Interviewer: What surface of the target does this antibody Fv cover?

Designer: The target is a bacterial plasmid stabilization protein. The Fv covers strands and loops rich in arginine and lysine, plus a neighboring helix. Structures and outcomes alike are computed rather than measured, each effect coming from a comparison of predicted interfaces.

Interviewer: These are the sequences, numbered sequentially along each chain rather than by an antibody scheme.

Target: MLVEYERSFLRDIKAIKDRNIKKDLENLILHVKKADSLHEIGQLKKISGYKDYYRIRIRNYRIGIKLKGETLIFIRVLPRKDIYRYFP

Starting Fv: VH: EVQLQQSGPELVKPGASVKISCKASGYTFTEYSMNWVKQSPEKSLEWIGEMDVDDGDTTYNQNFKAKATLTVDQSSSTAYMQLKSLTSEDSAVYYCARIYIGDDSSNYRGMDVWGTGTTVTVSS VL: DIQMTQSPASLSASVGATVTITCRTSENVNNSIAWYQQRQGKSPQLLVYAADKLEDGVPSRFSGSGSGTQYSLKINSLQSEDVARYYCQHRYLNVITFGGGTQLEIK

A model of the two together, with the target as the first chain:
Amino acid sequence: MLVEYERSFLRDIKAIKDRNIKKDLENLILHVKKADSLHEIGQLKKISGYKDYYRIRIRNYRIGIKLKGETLIFIRVLPRKDIYRYFP
Amino acid sequence: EVQLQQSGPELVKPGASVKISCKASGYTFTEYSMNWVKQSPEKSLEWIGEMDVDDGDTTYNQNFKAKATLTVDQSSSTAYMQLKSLTSEDSAVYYCARIYIGDDSSNYRGMDVWGTGTTVTVSS
Amino acid sequence: DIQMTQSPASLSASVGATVTITCRTSENVNNSIAWYQQRQGKSPQLLVYAADKLEDGVPSRFSGSGSGTQYSLKINSLQSEDVARYYCQHRYLNVITFGGGTQLEIK
């Protein structure tokens, strides 16, 4: 799958100090890039009430993703207590 | 004292469903995810799924997506697992177990408290 | 899916010995490894998390080590109460996997 990153996502990553969360993000992004379709990414969950918006869970963090055509756009990565105030 | 008390043993017929409960006490329920684990008679352990009991977000082992459904009642601090379409291969001991996922998330945590276990026997 | 090999499958040692159980993964799991003890007829109990962090209340004769794709649980000064089955466990891409287990006996 093609992957793009919004500036907000890159900013959120810089705020994460936990090296283990960052390594999990790196591994997840590699997994997404290798996948041929959405169905191969078992970590994706649709967000109820929003078309083409998805989330992925990493521990107590959530990754906000939008599908545009065949490209997955990584928009936010925030603690679960914060993510839905800012995403979608 | 932190405890995960599971419902009692189940003897069921093939094709039936069973719902196992796991009542949590002695800790802040929403600071931990709830996990379910199958232990076969051969003692192998298989993780079934993990639920963030605060928002209901659930991750399933792919092998159990069609078998298991995880739910929660936050008001009673009780997690549930439903197993459907039971066969003799589902005969096992099932555990619930918590994992810390609160704000101090710098390291992966283990399953630090396990439930008492629920034996499910599927009769032929 | 991550392949995980726990070895040995069974182990016999004398009281006072030092024993080591190994868990190997097919991918780097970034120290997302835990170790469990299960005594006969009991629920599993956490010994070590995050590869090398000892759970509170666990005797200091237990220790975890390793990185990348290879991790070990070490038991120093083996005691008779250490007779149990031991499991490693990892997390990778939100999937939790257990090793096949190691049965420890006293000879």
């Amino acid at each position: 799958m093609l992957v793009e990153y919004e500036r907000s996502f890159l900013r959120d990553i810089k705020a994460i100090k936990d090296r283990n969360i960052k390594k999990d993000l790196e591994n997840l992004i590699l997994h997404v890039k290798k996948a041929d379709s959405l169905h191969e990414i078992g970590q994706l969950k649709k967000i109820s009430g929003y078309k083409d918006y998805y989330r992925i869970r990493i521990r107590n963090y959530r990754i906000g993703i939008k599908l545009k055509g065949e490209t997955l756009i990584f928009i936010r990565v925030l603690p679960r207590k914060d993510i839905y105030r800012y995403f979608p | 004292e932190v405890q995960l008390q599971q419902s009692g043993p189940e003897l069921v017929k093939p094709g039936a469903s069973v719902k196992i409960s796991c009542k949590a006490s002695g800790y802040t329920f929403t600071e931990y995810s709830m996990n379910w684990v199958k232990q076969s008679p051969e003692k192998s352990l298989e993780w079934i799924g993990e639920m963030d009991v605060d928002d209901g977000d659930t991750t399933y082992n792919q092998n159990f997506k069609a078998k298991a459904t995880l739910t929660v009642d936050q008001s009673s601090s009780t997690a549930y697992m439903q197993l459907k379409s039971l066969t003799s291969e589902d005969s096992a001991v099932y555990y619930c177990a918590r994992i810390y996922i609160g704000d101090d998330s710098s390291n992966y945590r283990g399953m630090d408290v396990w439930g008492t276990g629920t034996t499910v026997t599927v009769s032929s | 899916d991550i392949q995980m090999t726990q070895s040995p499958a069974s182990l016999s040692a004398s009281v006072g010995a030092t024993v080591t159980i190994t868990c190997r993964t097919s991918e780097n799991v970034n120290n997302s490894i835990a170790w469990y003890q299960q005594r006969q007829g009991k629920s599993p109990q956490l010994l070590v998390y995050a590869a090398d962090k000892l759970e509170d209340g666990v005797p200091s004769r237990f220790s975890g080590s390793g990185s990348g794709t290879q991790y070990s649980l070490k038991i120093n000064s083996l005691q008779s109460e250490d007779v149990a089955r031991y499991y490693c466990q990892h997390r990778y891409l939100n999937v939790i996997t257990f090793g096949g287990g190691t049965q420890l006996e006293i000879k």

The starting Fv is the reference until a mutant improves on it and takes its place. What does heavy-chain Ser106Asp do?

Designer: This CDR-H3 serine makes a backbone hydrogen bond to target Asn20. Predicted affinity is about the same. Aspartate keeps that bond and adds another to target Asp18, also through the backbone, so the side chain may matter little in this setting.

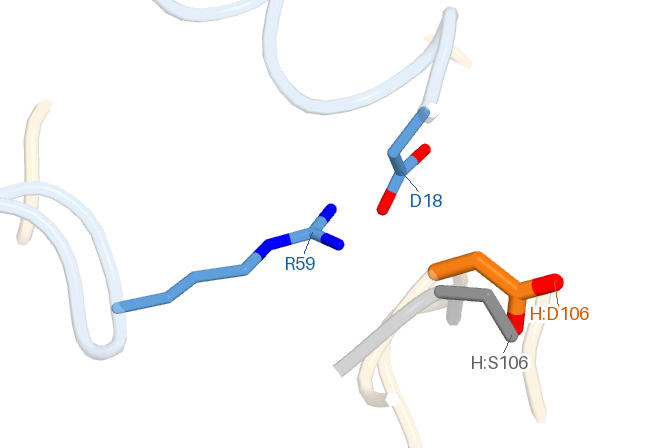
Heavy-chain Ser106Asp, with the old side chain gray, the new one orange, and target Asp18 and Arg59 blue. Throughout, dashed lines are the polar contacts of just the one model drawn; the description keeps to bonds found in a majority of the models.

Interviewer: And heavy-chain Asp103Phe, in the same loop?

Designer: The aspartate forms a salt bridge with target Lys81. Predicted binding is far weaker, and no reliable pose emerges. Losing the charge pair is a likely cause, though the ring's bulk may contribute.

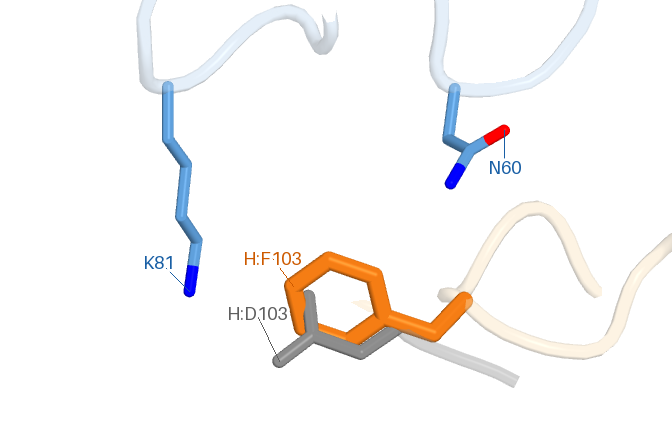
Heavy-chain Asp103Phe beside target Asn60 and Lys81.

Interviewer: What about heavy-chain Asp52Asn and Ser106Ala with light-chain Tyr92Phe and Asn94Gln?

Designer: Asp52, in CDR-H2, bridges target Arg62 and Arg80, while Ser106 bonds to target Asn20. In CDR-L3, Tyr92 grazes target Asn27 and Asn94 bonds to the backbone of target Arg57. The calculation strongly disfavors this mutant and leaves its placement uncertain. Neutralizing Asp52 is plausibly costly, but its effect is not isolated.

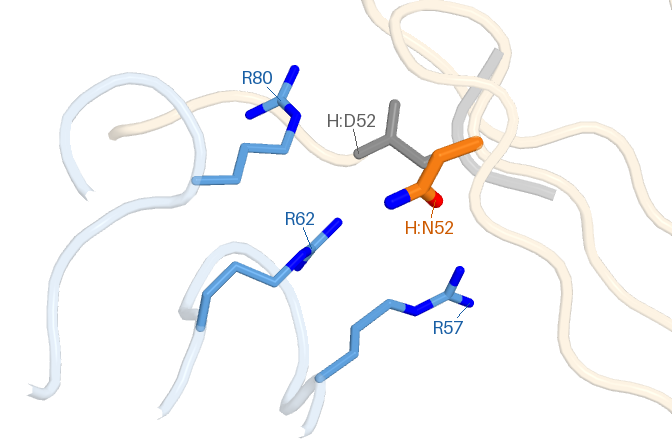
Heavy-chain Asp52Asn among target Arg57, Arg62 and Arg80.

Interviewer: How does light-chain Asn30Asp fare?

Designer: This CDR-L1 asparagine rests against target Lys23. Predicted binding is essentially unchanged. Aspartate rests there too without forming a salt bridge, which may be why the added charge brings nothing.

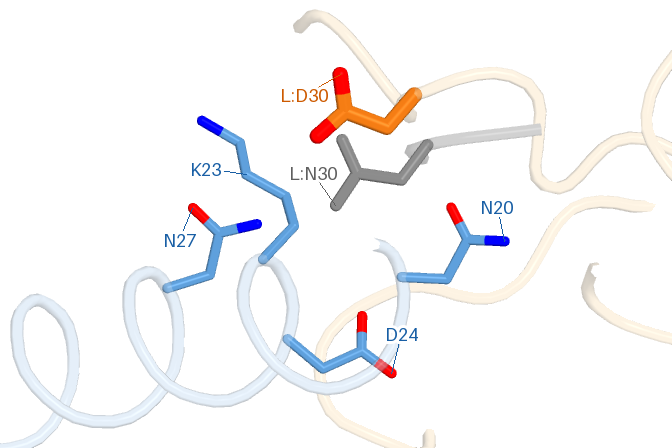
Light-chain Asn30Asp near target Lys23, Asp24 and Asn27.

Interviewer: Take heavy-chain Glu50Asp, Asp52Ser and Asn107Leu with light-chain Leu93Phe.

Designer: Glu50 pairs with target Arg57, and Asp52 with its two arginines. Asn107 brushes target Asn20 and Arg59, while Leu93 lies against target Asn27, Leu28 and His31. Predicted affinity falls sharply, with no dependable pose. Lost charge or crowding at the helix could be responsible.

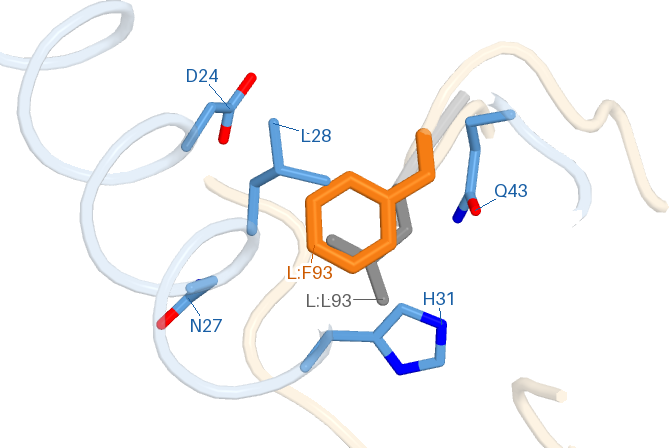
Light-chain Leu93Phe with target Asn27, Leu28, His31 and Gln43.

Interviewer: What happens with heavy-chain Asp54Tyr?

Designer: This CDR-H2 aspartate forms a salt bridge with target Arg80. The substitution is predicted to strengthen binding, so this mutant becomes the reference. Tyrosine lies against target Arg80 and Lys81. Their long side chains probably offer a good surface for a ring, while heavy-chain Asp52 still supplies a countercharge.

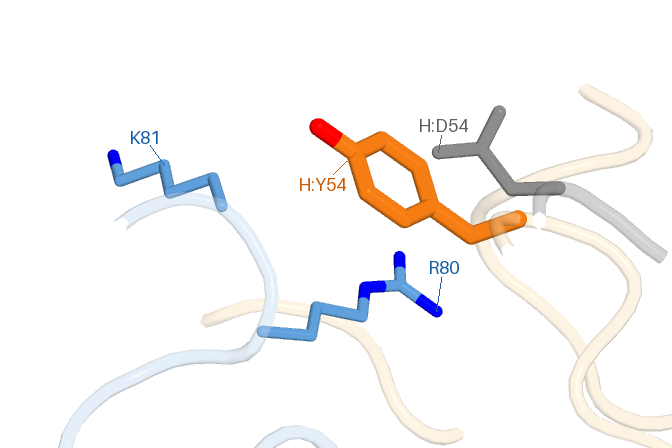
Heavy-chain Asp54Tyr beside target Arg80 and Lys81.

Interviewer: And heavy-chain Asp52Ser, Tyr54Glu and Gly102Phe with light-chain Tyr92Trp?

Designer: Asp52 and Tyr54 both engage target Arg80, Gly102 skims target Asn60, and Tyr92 leans on target Asn27. Predicted affinity is much lower. Without a trustworthy pose, I cannot separate the lost CDR-H2 contacts from the added bulk elsewhere.

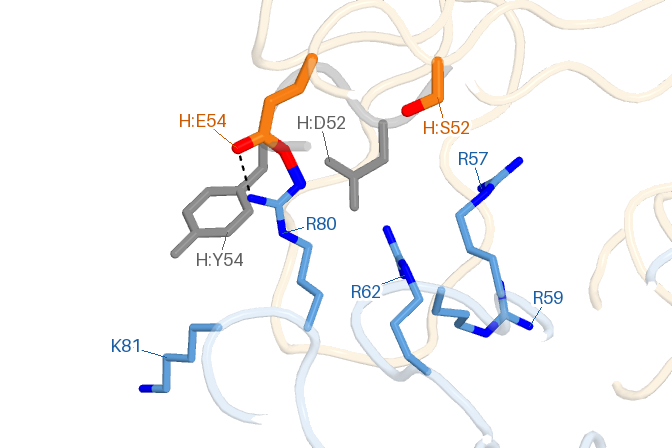
Heavy-chain Asp52Ser and Tyr54Glu near target Arg62, Arg80 and Lys81.

Interviewer: What about heavy-chain Asp57Gln alone?

Designer: This CDR-H2 aspartate forms salt bridges with target Arg55, Arg57 and Arg62. Predicted binding is much weaker. Glutamine hydrogen-bonds to Arg55 and touches Arg62, and heavy-chain Asp55 gains contact with target Tyr84. These apparently cannot replace a negative charge amid three arginines.

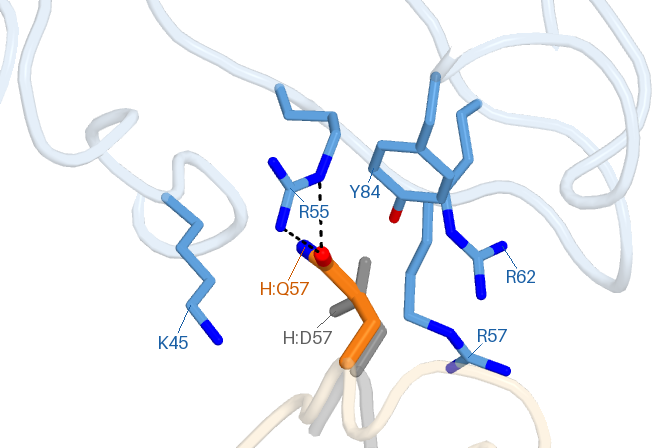
Heavy-chain Asp57Gln with target Arg55, Arg57, Arg62 and Tyr84.

Interviewer: Suppose heavy-chain Asp52Arg, Asp57Asn, Ile101Val and Gly102Thr come together.

Designer: Both aspartates hold the target's arginine cluster, while Ile101 and Gly102 lightly touch target Asn60. The combination is heavily disfavored by the calculation, and no pose is convincing. Removing two acids and putting arginine among arginines probably costs attraction and adds repulsion, though individual effects are unknown.

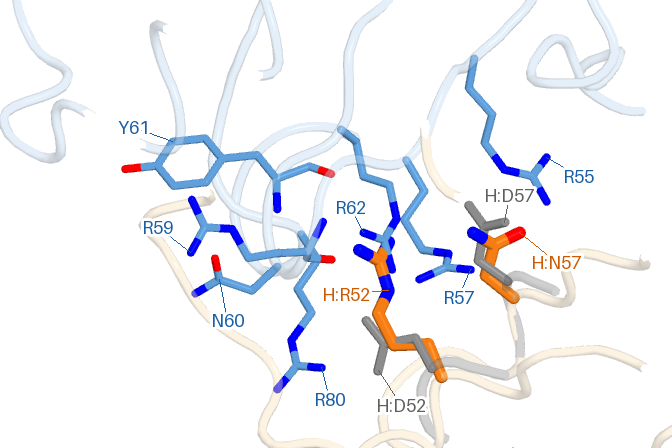
Heavy-chain Asp57Asn and Asp52Arg, laid onto the reference pose, near target Arg55, Arg57, Arg62 and Arg80.

Interviewer: How about heavy-chain Asp57Glu?

Designer: Again the aspartate bridges target Arg55, Arg57 and Arg62. Predicted affinity falls, though less than with glutamine. Glutamate pairs with target Lys45 and Arg55 but loses the other two arginines, suggesting that length matters as well as charge.

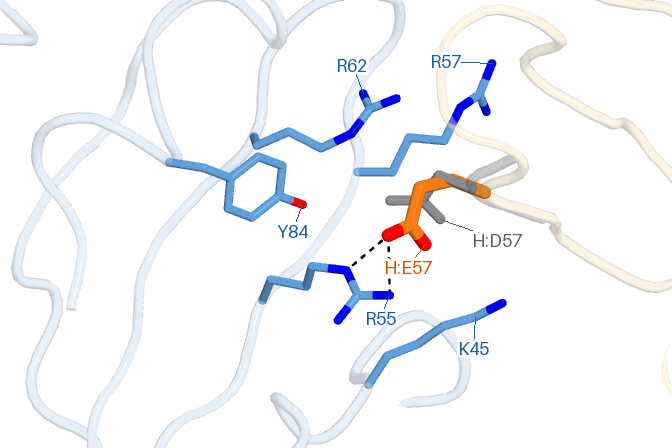
Heavy-chain Asp57Glu among target Lys45, Arg55, Arg57 and Arg62.

Interviewer: And heavy-chain Asp55Trp?

Designer: This CDR-H2 aspartate pairs with target Arg62. Tryptophan is predicted to weaken binding greatly, leaving no clear pose. A large neutral ring presumably cannot stand in for the salt bridge.

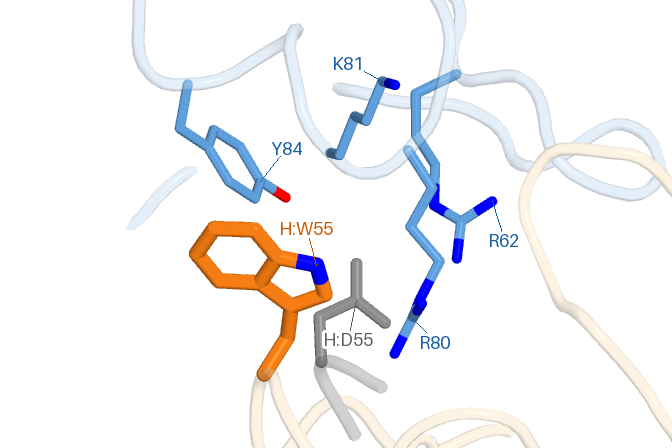
Heavy-chain Asp55Trp near target Arg62, Arg80 and Tyr84.

Interviewer: What does heavy-chain Ser106Asp do in the current reference?

Designer: Serine still has its backbone bond to target Asn20. This time predicted affinity rises, and the substitution joins the reference. Aspartate only grazes Asn20, but heavy-chain Gly102 and Tyr108 gain hydrogen bonds to target Arg59 and Asp24 respectively, while heavy-chain Glu50 loses packing against target Arg57. The loop may settle differently; the aspartate's own contacts do not explain the gain.

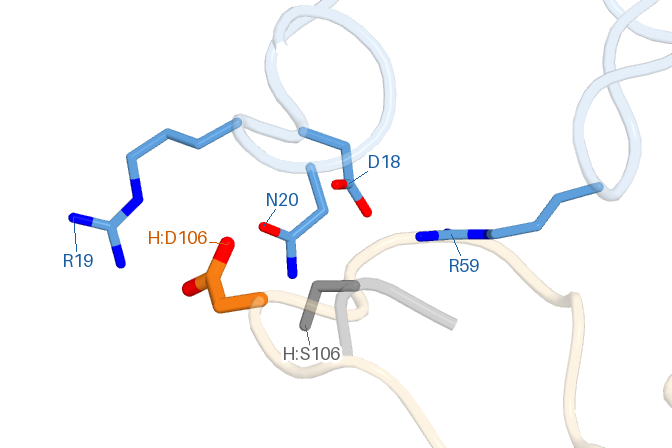
Heavy-chain Ser106Asp with target Asp18, Arg19, Asn20 and Arg59.

Interviewer: Consider heavy-chain Tyr54Leu and Asp104Thr with light-chain Tyr92Asp and Asn94Leu.

Designer: Tyr54 covers target Arg80 and Lys81, Asp104 brushes target Asp18, Tyr92 brushes target Asn27, and Asn94 bonds to the backbone of target Arg57. Predicted binding is far weaker, with the pose unresolved. Losing the ring at 54 or the amide at 94 could contribute.

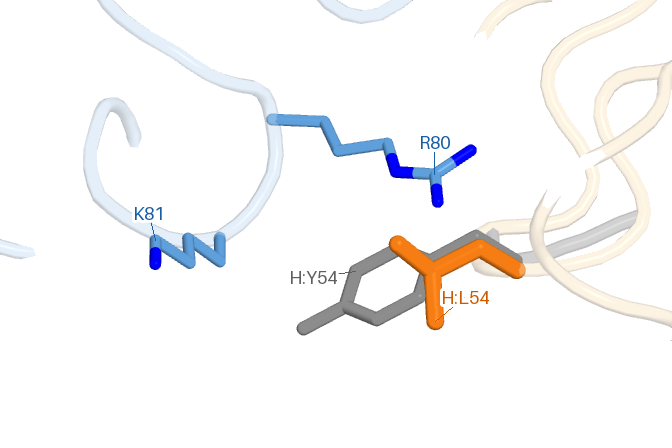
Heavy-chain Tyr54Leu, laid onto the reference pose, beside target Arg80 and Lys81.

Interviewer: What about heavy-chain Glu50Asp, Asp103Glu and Asn107Ile with light-chain Val95Phe?

Designer: Glu50 pairs with target Arg57, Asp103 now hydrogen-bonds to target Asn60, Asn107 skims target Asn20, and Val95 has no consistent contact. The calculation favors this mutant, and all four substitutions enter the reference.

Asp50 keeps the salt bridge, Glu103 reaches target Lys81, Ile107 stays peripheral, and Phe95 rests on target Gln43. Elsewhere, heavy-chain Thr58 and Asp106 gain hydrogen bonds, while heavy-chain Asp57 loses its bridge to target Arg57. Longer reach at 103 and added packing at 95 may help, but neither is isolated.

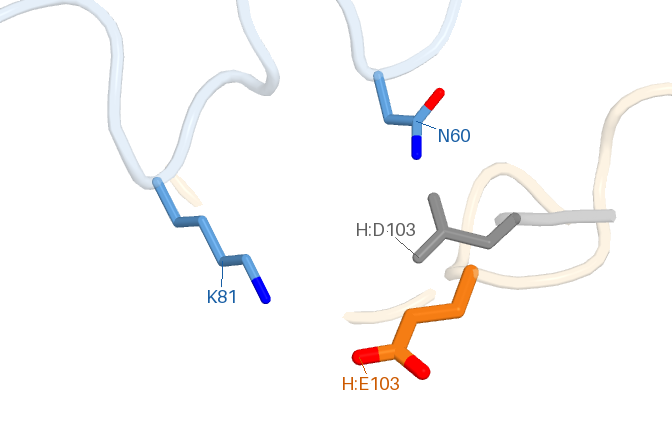
Heavy-chain Asp103Glu beside target Asn60 and Lys81.

Interviewer: And heavy-chain Thr58Pro and Gly102Asn with light-chain Arg91Gln and Phe95Thr?

Designer: Thr58 hydrogen-bonds to target Lys45, and Gly102 to target Asn60. Arg91 lies against target Arg59 despite their like charges, and Phe95 against target Gln43. Predicted affinity falls steeply. Proline keeps only the backbone bond, Asn102 makes glancing contact, and both light-chain positions disengage. Heavy-chain Asp106 also loses a salt bridge to target Arg59. Together these losses probably outweigh a few contacts gained elsewhere.

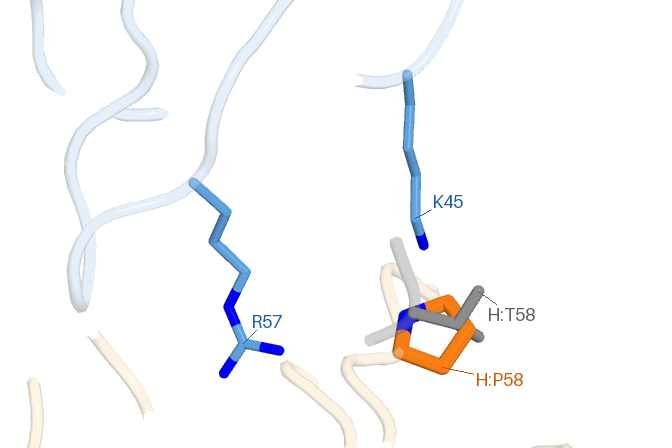
Heavy-chain Thr58Pro near target Lys45 and Arg57.

Interviewer: What does heavy-chain Asp55Lys do?

Designer: The aspartate still pairs with target Arg62. Predicted binding is much weaker, and no credible pose appears. Lysine may repel the arginine, but since tryptophan is also disfavored here, losing the acid is the likely common cause.

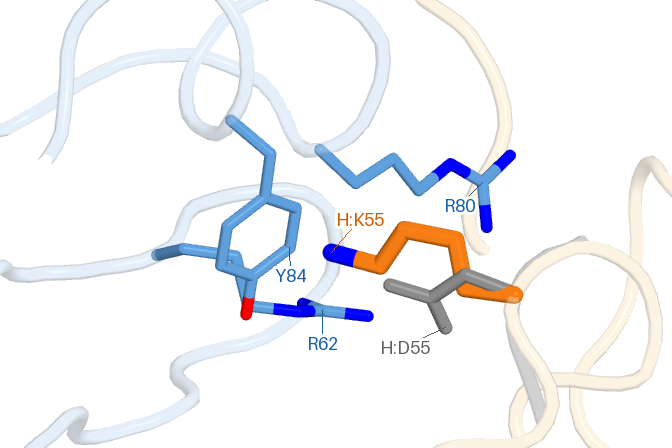
Heavy-chain Asp55Lys, laid onto the reference pose, near target Arg62, Arg80 and Tyr84.

Interviewer: Which design comes out best overall?

Designer: The one carrying heavy-chain Glu50Asp, Asp54Tyr, Asp103Glu, Ser106Asp and Asn107Ile with light-chain Val95Phe. Its predicted affinity is far higher than the starting Fv's, and its interface is modelled with confidence.

Final Fv: VH: EVQLQQSGPELVKPGASVKISCKASGYTFTEYSMNWVKQSPEKSLEWIGDMDVYDGDTTYNQNFKAKATLTVDQSSSTAYMQLKSLTSEDSAVYYCARIYIGEDSDIYRGMDVWGTGTTVTVSS VL: DIQMTQSPASLSASVGATVTITCRTSENVNNSIAWYQQRQGKSPQLLVYAADKLEDGVPSRFSGSGSGTQYSLKINSLQSEDVARYYCQHRYLNFITFGGGTQLEIK

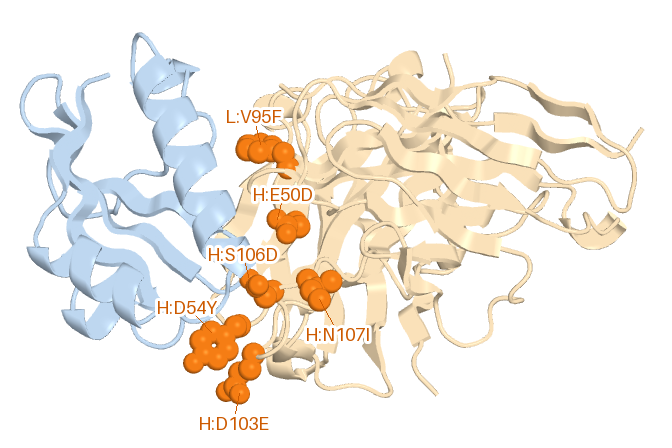
The final complex, with the target pale blue, the binder pale orange, and side chains that differ from the start as orange spheres.

Interviewer: So what does this target want from a binder?

Designer: The predictions favor an acidic CDR-H2 facing the target's arginines. The clearest cases are heavy-chain Asp55 and Asp57, where even glutamate at 57 falls short. Heavy-chain Asp52 looks important too, though it changes only in combinations, and either acid at heavy-chain 50 pairs with target Arg57. Heavy-chain 54 prefers tyrosine to aspartate against target Arg80 and Lys81.

In CDR-H3, they favor an acid at 103 near target Lys81 and, once heavy-chain Tyr54 is present, aspartate at 106, which in the final model bonds to the backbone of target Arg19 through Ile21 and pairs with target Arg59. Light-chain Tyr92, Leu93 and Phe95 supply aromatic and nonpolar packing against the target's helix and Gln43, although their separate contributions are unknown.

The predictions argue against replacing the acids at heavy-chain 52, 55, 57 and 103 with neutral or positive side chains, and against assuming that a substitution behaves the same in every background.